# Interface mutations in a minibinder against a Rhodobacterales protein

The target is a virulence factor domain-containing protein from Rhodobacterales.

Target sequence: MAQITLVYWRDIPAQIIAGKGRRGVKKPLPERFEQAIDRAAMKIGAKDSDAYLAEWRKVAAGEEPGDDAEAAEAVLARILSDYDTARLRALIANDGWEPPSS

Starting binder sequence: SKEKEEALRKLEILRKGAEELIKKAEKYGEDEYAEEIEEVAKEFMSIVFSIPGLSEESYGKLRREARRAYLNQDLKSAKEILEMMKELIKENQ

The two are predicted to dock like this:
């Protein structure tokens, strides 16, 4: 079992951390997630850089079976499935936030 | 512009601090300095956002590399953004 931490900018995932301690396995996400964050963050602009930096968050996401590397790969597969192209476009269009359901 | 000049002044101060930090991390181990590396990366991101007149490609590249240093908190990433700081300062002399 590995402890999972997810790093987000607003509601866009940025990184998976699997394991405890200072140097747990850090799993990057594919480039389209970085691009989504960049696109959403461009609207903030230079005069609101504090708002950009304030939106980074680390979220405890429970435990995942396997060692740290196996757990990171399993979580990656779920994130790739959950955040398809349409969802990322919606996040970008809504300034990095999940759109309202209604 | 005054905004660009101020951003470059902040960047030179950050560059000097980052060089000192990297020397310490090389000597005493990167794990002891992970939080400081994170702070350098956050400050670099802030400065990049404040530089007027960069191309969208340049903003994207600088932001992505600073983000990677922020997320990874390792010596390799800190060295990469240090080199980008140096290039940015040189290009705007």
């Amino acid at each position: 079992m590995a402890q999972i931490t997810l790093v987000y900018w607003r509601d866009i995932p940025a990184q998976i951390i699997a394991g405890k301690g200072r140097r747990g396995v850090k799993k990057p996400l594919p480039e389209r997630f970085e691009q989504a964050i960049d696109r959403a963050a461009m609207k903030i602009g230079a005069k609101d850089s504090d708002a950009y930096l304030a939106e980074w968050r680390k979220v405890a996401a429970g435990e995942e079976p396997g060692d740290d590397a196996e757990a990171a790969e399993a979580v990656l597969a779920r994130i790739l499935s959950d955040y398809d192209t349409a969802r990322l476009r919606a996040l970008i269009a809504n300034d990095g936030w999940e759109p309202p359901s209604s | 512009s005054k905004e660009k000049e101020e951003a470059l002044r902040k960047l030179e101060i950050l560059r000097k601090g980052a060089e000192e930090l990297i020397k310490k991390a090389e000597k005493y181990g990167e794990d002891e300095y992970a939080e400081e590396i994170e702070e350098v990366a956050k400050e670099f991101m802030s400065i990049v956002f404040s530089i007027p007149g960069l191309s969208e490609e340049s903003y994207g590249k600088l932001r992505r590399e600073a983000r990677r240093a922020y997320l990874n908190q390792d010596l390799k990433s800190a060295k990469e953004i240090l080199e980008m700081m140096k290039e940015l300062i040189k290009e705007n002399q």

All structures and effects described here are computational predictions, and none is confirmed by experiment.

## The main contacts and their surroundings

The first variant carries Phe49Ile/Arg63Lys. In the starting binder, which is the initial reference, Phe49 of helix 2 rests against target Ala46, Ser49 and Tyr52, while Arg63 of helix 3 forms a salt bridge with target Asp38. Predicted affinity is lower. The model cannot place this variant reliably, and the loss cannot be assigned to either mutation.

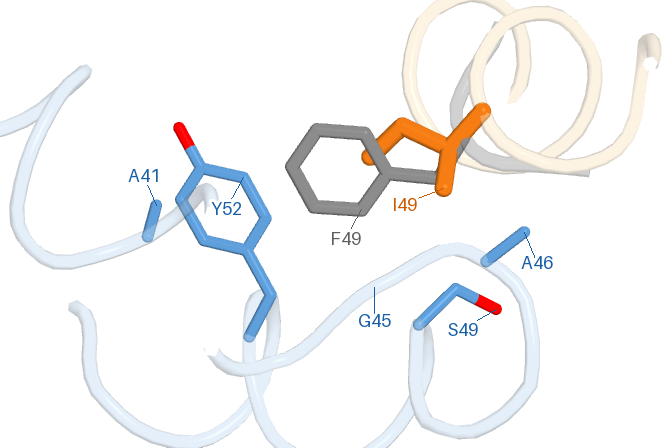
Phe49Ile laid onto the reference pose near target Ala46, Ser49 and Tyr52, with the old side chain gray, the new one orange and target residues blue. Dashes in these pictures mark polar contacts in a single prediction; a bond that most other predictions lack is treated as absent in the text.

Asp31Glu/Asp74Asn changes binder Asp31, which makes a backbone hydrogen bond to target Arg22 and a salt bridge with Arg23, and Asp74, a binder loop residue with no stable partner. The predicted effect is neutral. Glu31 keeps both interactions, suggesting that either acidic side chain serves.

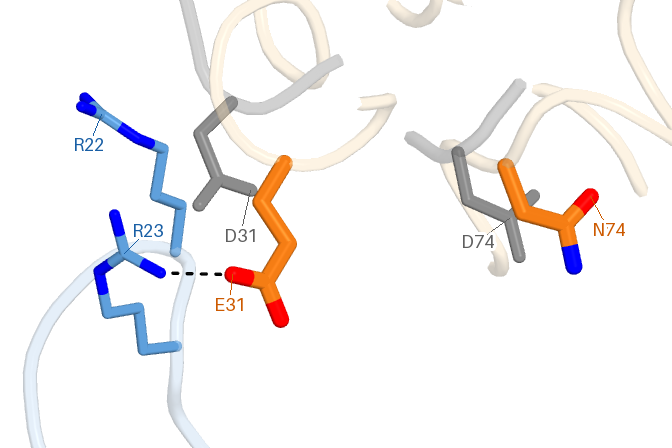
Asp31Glu/Asp74Asn, with target Arg22 and Arg23.

Arg67Ala shortens a helix 3 residue that pairs with target Asp38 and lies against Trp56. The mutation is expected to help, and this variant becomes the reference. Ala67 still touches Trp56, binder Met45 and Phe49 gain contacts with target Ser49 and Asp48 respectively, and binder Tyr70 shifts from target Trp56 to Leu53. A small side chain may let the helices settle more favorably, outweighing the lost salt bridge.

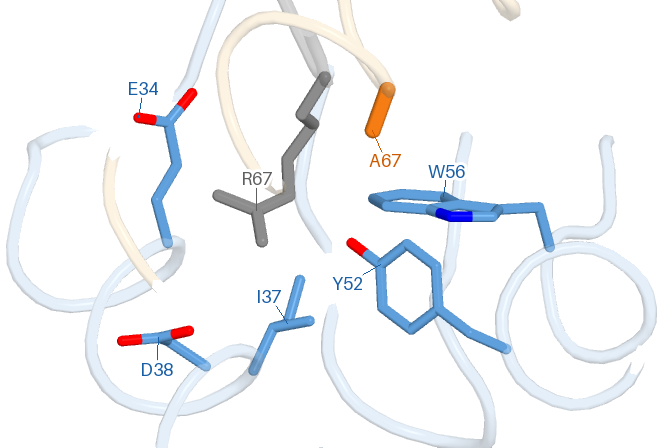
Arg67Ala, with target Asp38, Tyr52 and Trp56.

Arg63Trp replaces the arginine that pairs with target Asp38 and now also leans on Tyr52. It is predicted to impair binding. Tryptophan reaches target Met42, Gly45, Ala46 and Tyr52, but the broader packing apparently does not make up for the charge pair.

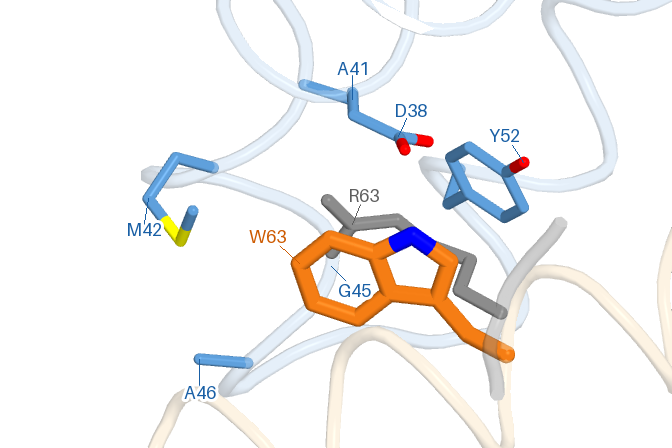
Arg63Trp, with target Asp38, Met42, Ala46 and Tyr52.

Phe49Arg exchanges the ring lying along target residues Ala46 to Ser49 for a flexible, charged chain. The predicted effect is negative. Arg49 hydrogen-bonds to the backbone of target Ala46 and Lys47 but packs only against Ala46, suggesting that this loop prefers a broad nonpolar face.

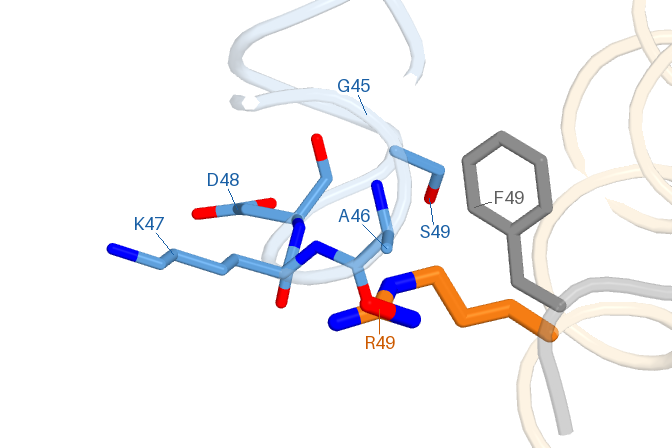
Phe49Arg, with target Gly45 through Ser49.

Tyr59Phe removes the hydroxyl from a helix 3 residue that has no persistent contact with the target. Predicted affinity is higher, and the mutation joins Arg67Ala in the reference. Phe59 has no stable partner either, so the contacts do not explain the gain.

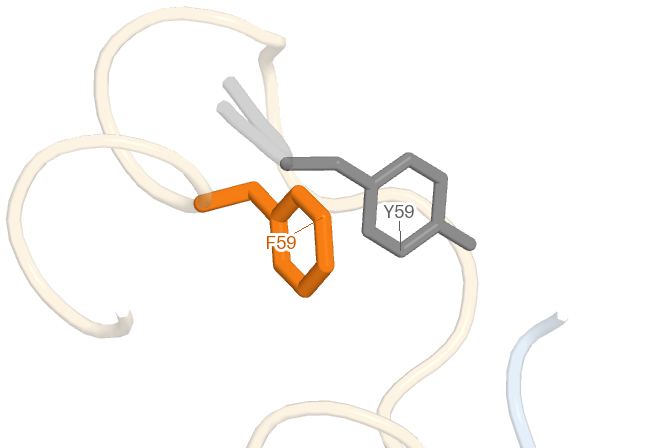
Tyr59Phe, with no target residue close enough to draw.

## Helix 3 and the adjoining part of helix 2

Arg63Trp/Asn72Tyr alters both the arginine at target Asp38 and Tyr52 and an asparagine that touches target Lys26. The pair is expected to hurt greatly, and no reliable binding mode emerges. Arg63Trp is already unfavorable alone in an earlier reference, but the share due to Asn72Tyr is unresolved.

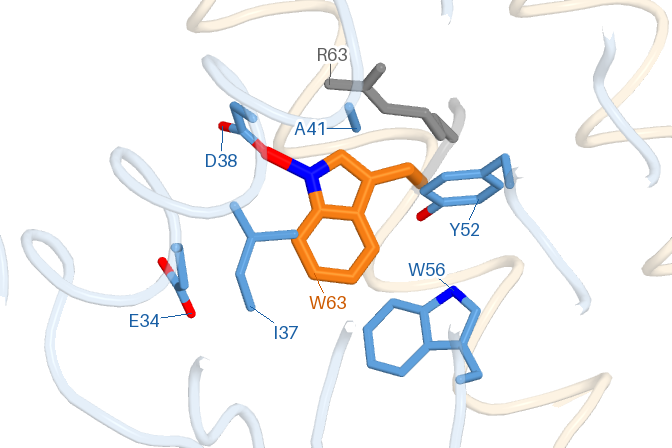
Arg63Trp, with target Asp38, Tyr52 and Trp56.

Ser50Tyr enlarges a helix 2 residue that only grazes target Ala46. Predicted affinity is lower. Tyr50 finds no stable partner, binder Phe49 loses contact with target Tyr52, and binder Glu65 approaches the like-charged target Glu34. The added bulk may shift how the binder sits.

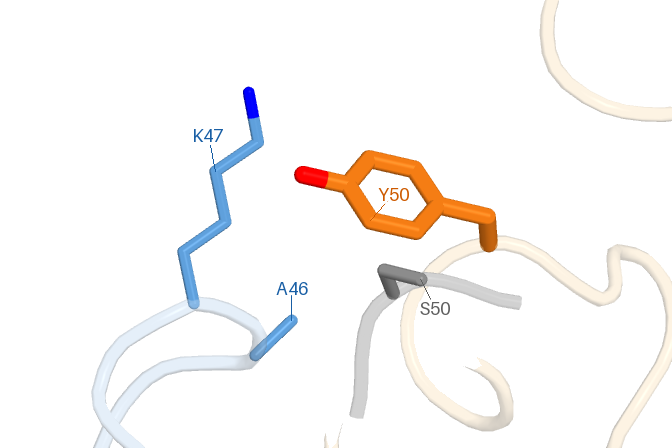
Ser50Tyr, with target Ala46 and Lys47.

Arg63Ala/Asp74Ile truncates the partner of target Asp38 and Tyr52 and replaces a loop aspartate that brushes target Lys26. The predicted effect is strongly negative, and the binder's placement becomes uncertain. Losing Arg63 plausibly contributes, although the two mutations are not separated.

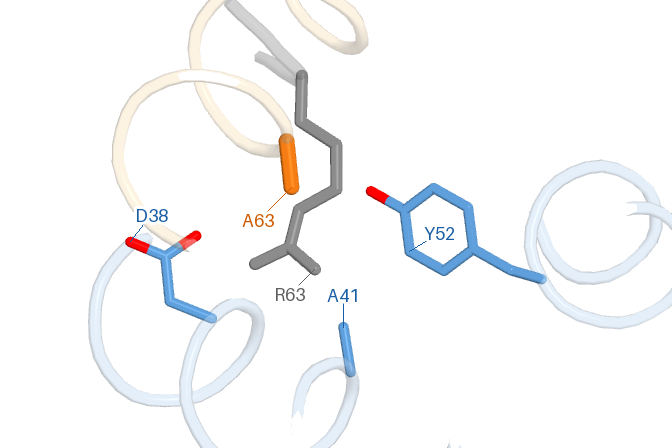
Arg63Ala, with target Asp38, Ala41 and Tyr52.

Phe49His/Arg64Lys changes the ring covering target Ala46, Asp48, Ser49 and Tyr52, along with an arginine that bridges target Glu34 and Asp38. It is predicted to impair binding severely. His49 hydrogen-bonds to the target loop backbone, but both it and binder Met45 lose contact with Tyr52. Lys64 touches the two acids without forming either salt bridge. Reduced packing, weaker charge pairing or both could be responsible.

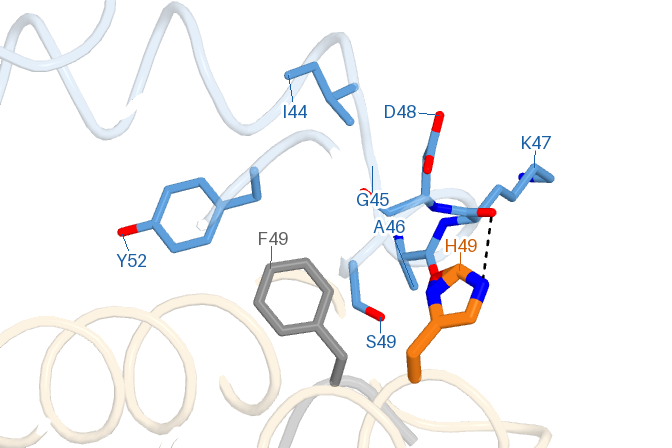
Phe49His, with target Ile44 through Ser49 and Tyr52.

Arg63Asn puts a short, neutral amide in place of the arginine contacting target Asp38 and Tyr52. This is expected to hurt. Asn63 hydrogen-bonds to both residues, so neutral polar contacts seem an incomplete substitute for the long, charged side chain.

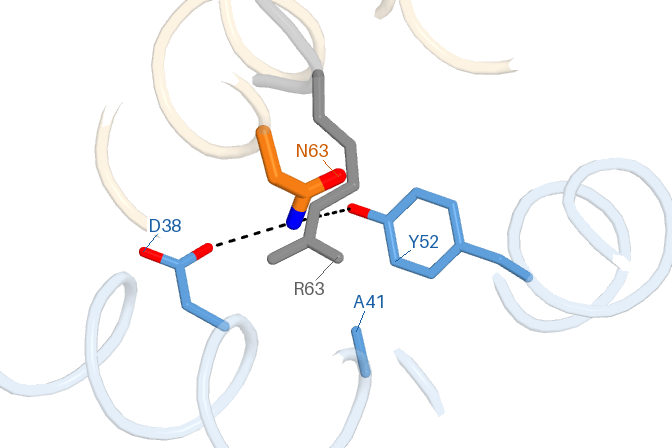
Arg63Asn, with target Asp38, Ala41 and Tyr52.

Arg68Pro replaces a helix 3 residue that forms a salt bridge with target Glu34. Predicted affinity is much lower. Pro68 makes no lasting contact, and because proline lacks the backbone amide hydrogen that a helix uses, it probably also strains helix 3.

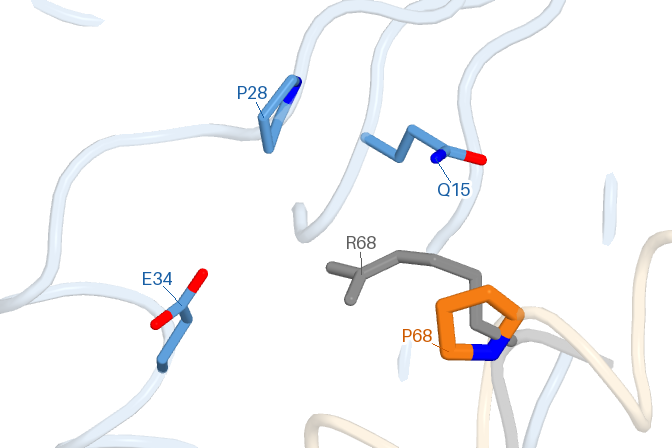
Arg68Pro, with target Gln15, Pro28 and Glu34.

## Along helix 2

Ser50Thr adds a methyl group to the serine that lightly touches target Ala46. Predicted affinity is essentially unchanged, and the reference keeps serine. Thr50 has no stable partner and is presumably small enough to fit at this edge.

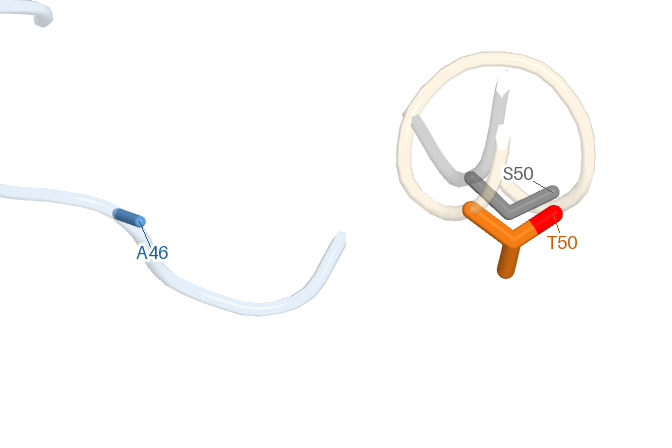
Ser50Thr, with target Ala46.

Lys42Glu reverses the charge of a residue in marginal contact with target Asp50 and Leu53. The predicted effect is neutral, and the mutation is not retained. Glu42 packs against Leu53 but sits near the negative Asp50, and the two effects may cancel.

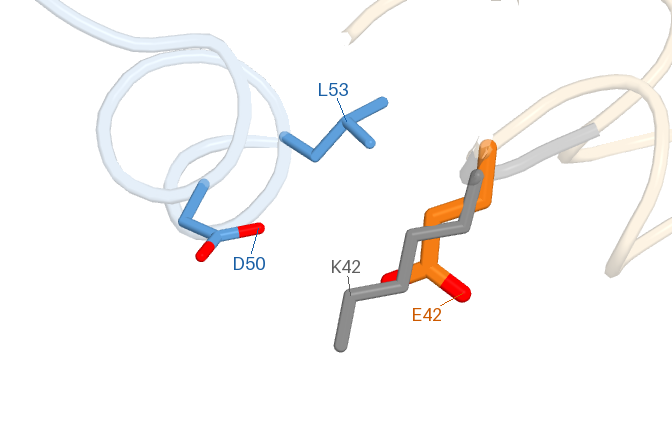
Lys42Glu, with target Asp50 and Leu53.

Ser46Pro changes a residue that skims target Ser49. It is predicted to impair binding. Pro46 keeps that faint contact, but binder Phe49 loses target Tyr52, consistent with proline distorting the helix one turn away from the ring.

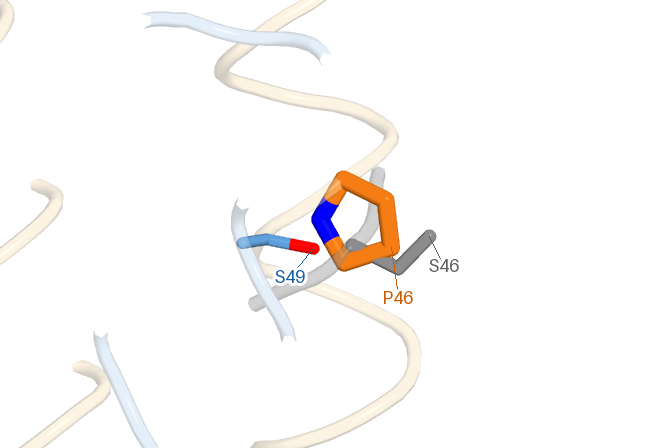
Ser46Pro, with target Ser49.

## Around target Tyr52 and Trp56

Arg63Phe substitutes an aromatic ring for the arginine that engages target Asp38 and Tyr52. The predicted effect is strongly negative. Phe63 lies against target Ala41 and Tyr52 but offers Asp38 no polar partner, a likely source of the penalty.

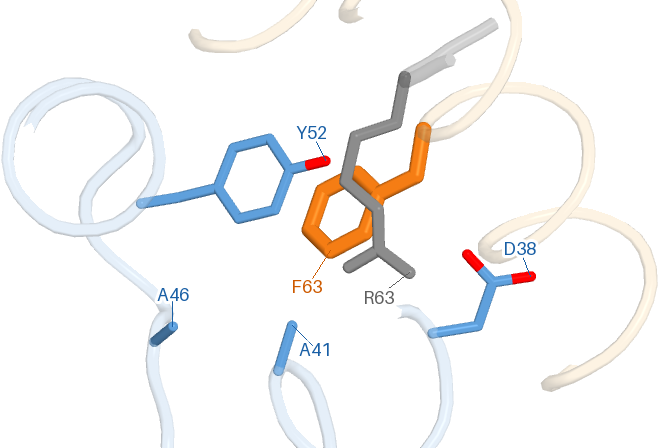
Arg63Phe, with target Asp38, Ala41, Ala46 and Tyr52.

Arg63Leu places an aliphatic side chain at the same site between target Asp38 and Tyr52. Predicted affinity is lower. Leu63 keeps only the Tyr52 contact, and binder Phe49 loses target Ala46. Hydrophobic packing again appears unable to replace arginine.

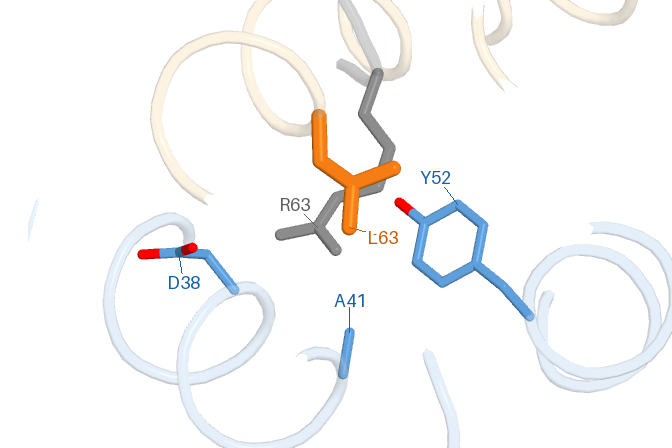
Arg63Leu, with target Asp38, Ala41 and Tyr52.

Ile37Phe/Arg68Leu changes a helix 2 residue with no stable target contact and the arginine paired with target Glu34. The combination is predicted to improve binding greatly, and both mutations enter the reference. Leu68 packs against target Gln15 and Trp56, binder Arg64 also reaches Trp56, and binder Asp74 gains a salt bridge with target Lys26, although binder Glu65 comes near Glu34. Unlike proline, leucine suits a helix, and its packing may outweigh the lost charge pair. Phe37 has no target partner but could act through the binder's fold, so neither mutation can be credited alone.

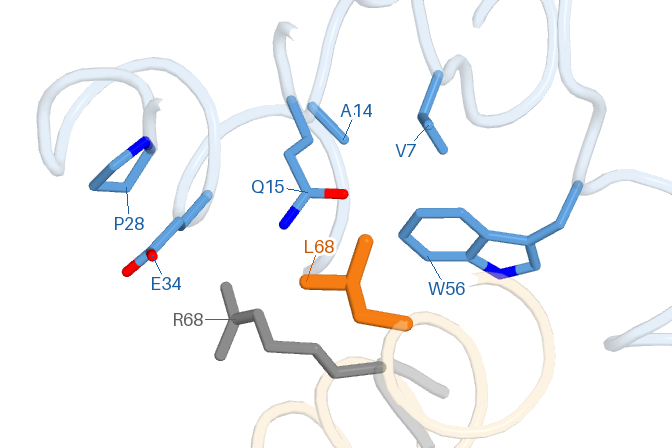
Arg68Leu, with target Gln15, Glu34 and Trp56.

Met45Tyr replaces a helix 2 residue nestled against target Ser49, Tyr52 and Leu53. Predicted affinity is about the same, so the reference keeps methionine. Tyr45 preserves this packing and hydrogen-bonds to the backbone of Ser49 and Leu53. Binder Phe49 and Leu68 meanwhile lose target Asp48 and Gln15 respectively, possibly offsetting the additions.

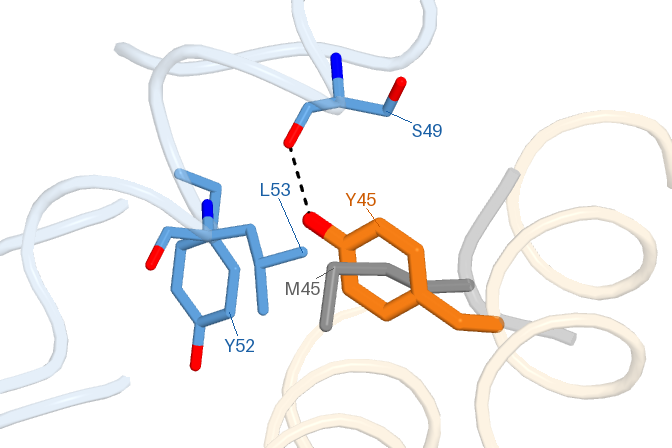
Met45Tyr, with target Ser49, Tyr52 and Leu53.

## The whole interface

The best design overall carries Ile37Phe/Tyr59Phe/Arg67Ala/Arg68Leu, and its predicted affinity is much higher than that of the starting binder.

Final binder sequence: SKEKEEALRKLEILRKGAEELIKKAEKYGEDEYAEEFEEVAKEFMSIVFSIPGLSEESFGKLRREAALAYLNQDLKSAKEILEMMKELIKENQ

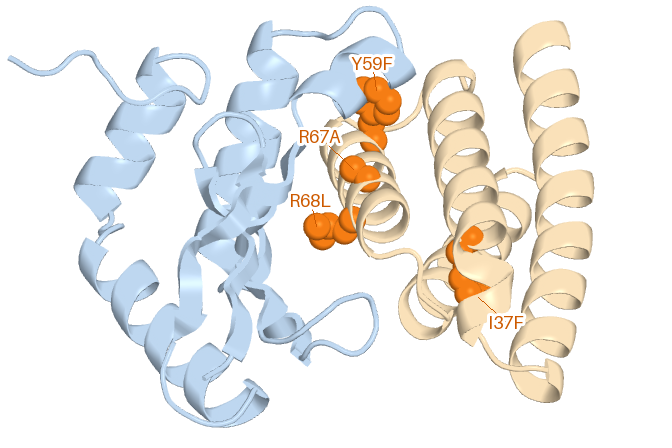
The final complex, with the target pale blue, the binder pale orange and side chains that differ from the start shown as orange spheres.

The predictions favor a binder with two nonpolar patches. On helix 2, Phe49 and either methionine or tyrosine at position 45 cover the target surface around Ser49, Tyr52 and Leu53. On helix 3, a small Ala67 joins Leu68 and Leu71 around target Trp56. Binder Phe59 is favored without a clear contact, and Phe37 and Leu68 are supported only as a pair.

Near the target's acidic helix, the predictions favor arginine. Binder Arg64 bridges target Glu34 and Asp38, although no variant tests it alone. Binder Arg63 outperforms every single replacement tried, yet in the final model it retains only its packing against target Tyr52, so its shape may matter as well as its charge. At the rim, binder Asp31 and Asp74 complement target Arg22 and Lys26.

The changes predicted to be worth avoiding in the binder are aromatic, aliphatic or short neutral residues at position 63, arginine at 49, a bulky ring at 50, and proline at helical positions 46 and 68.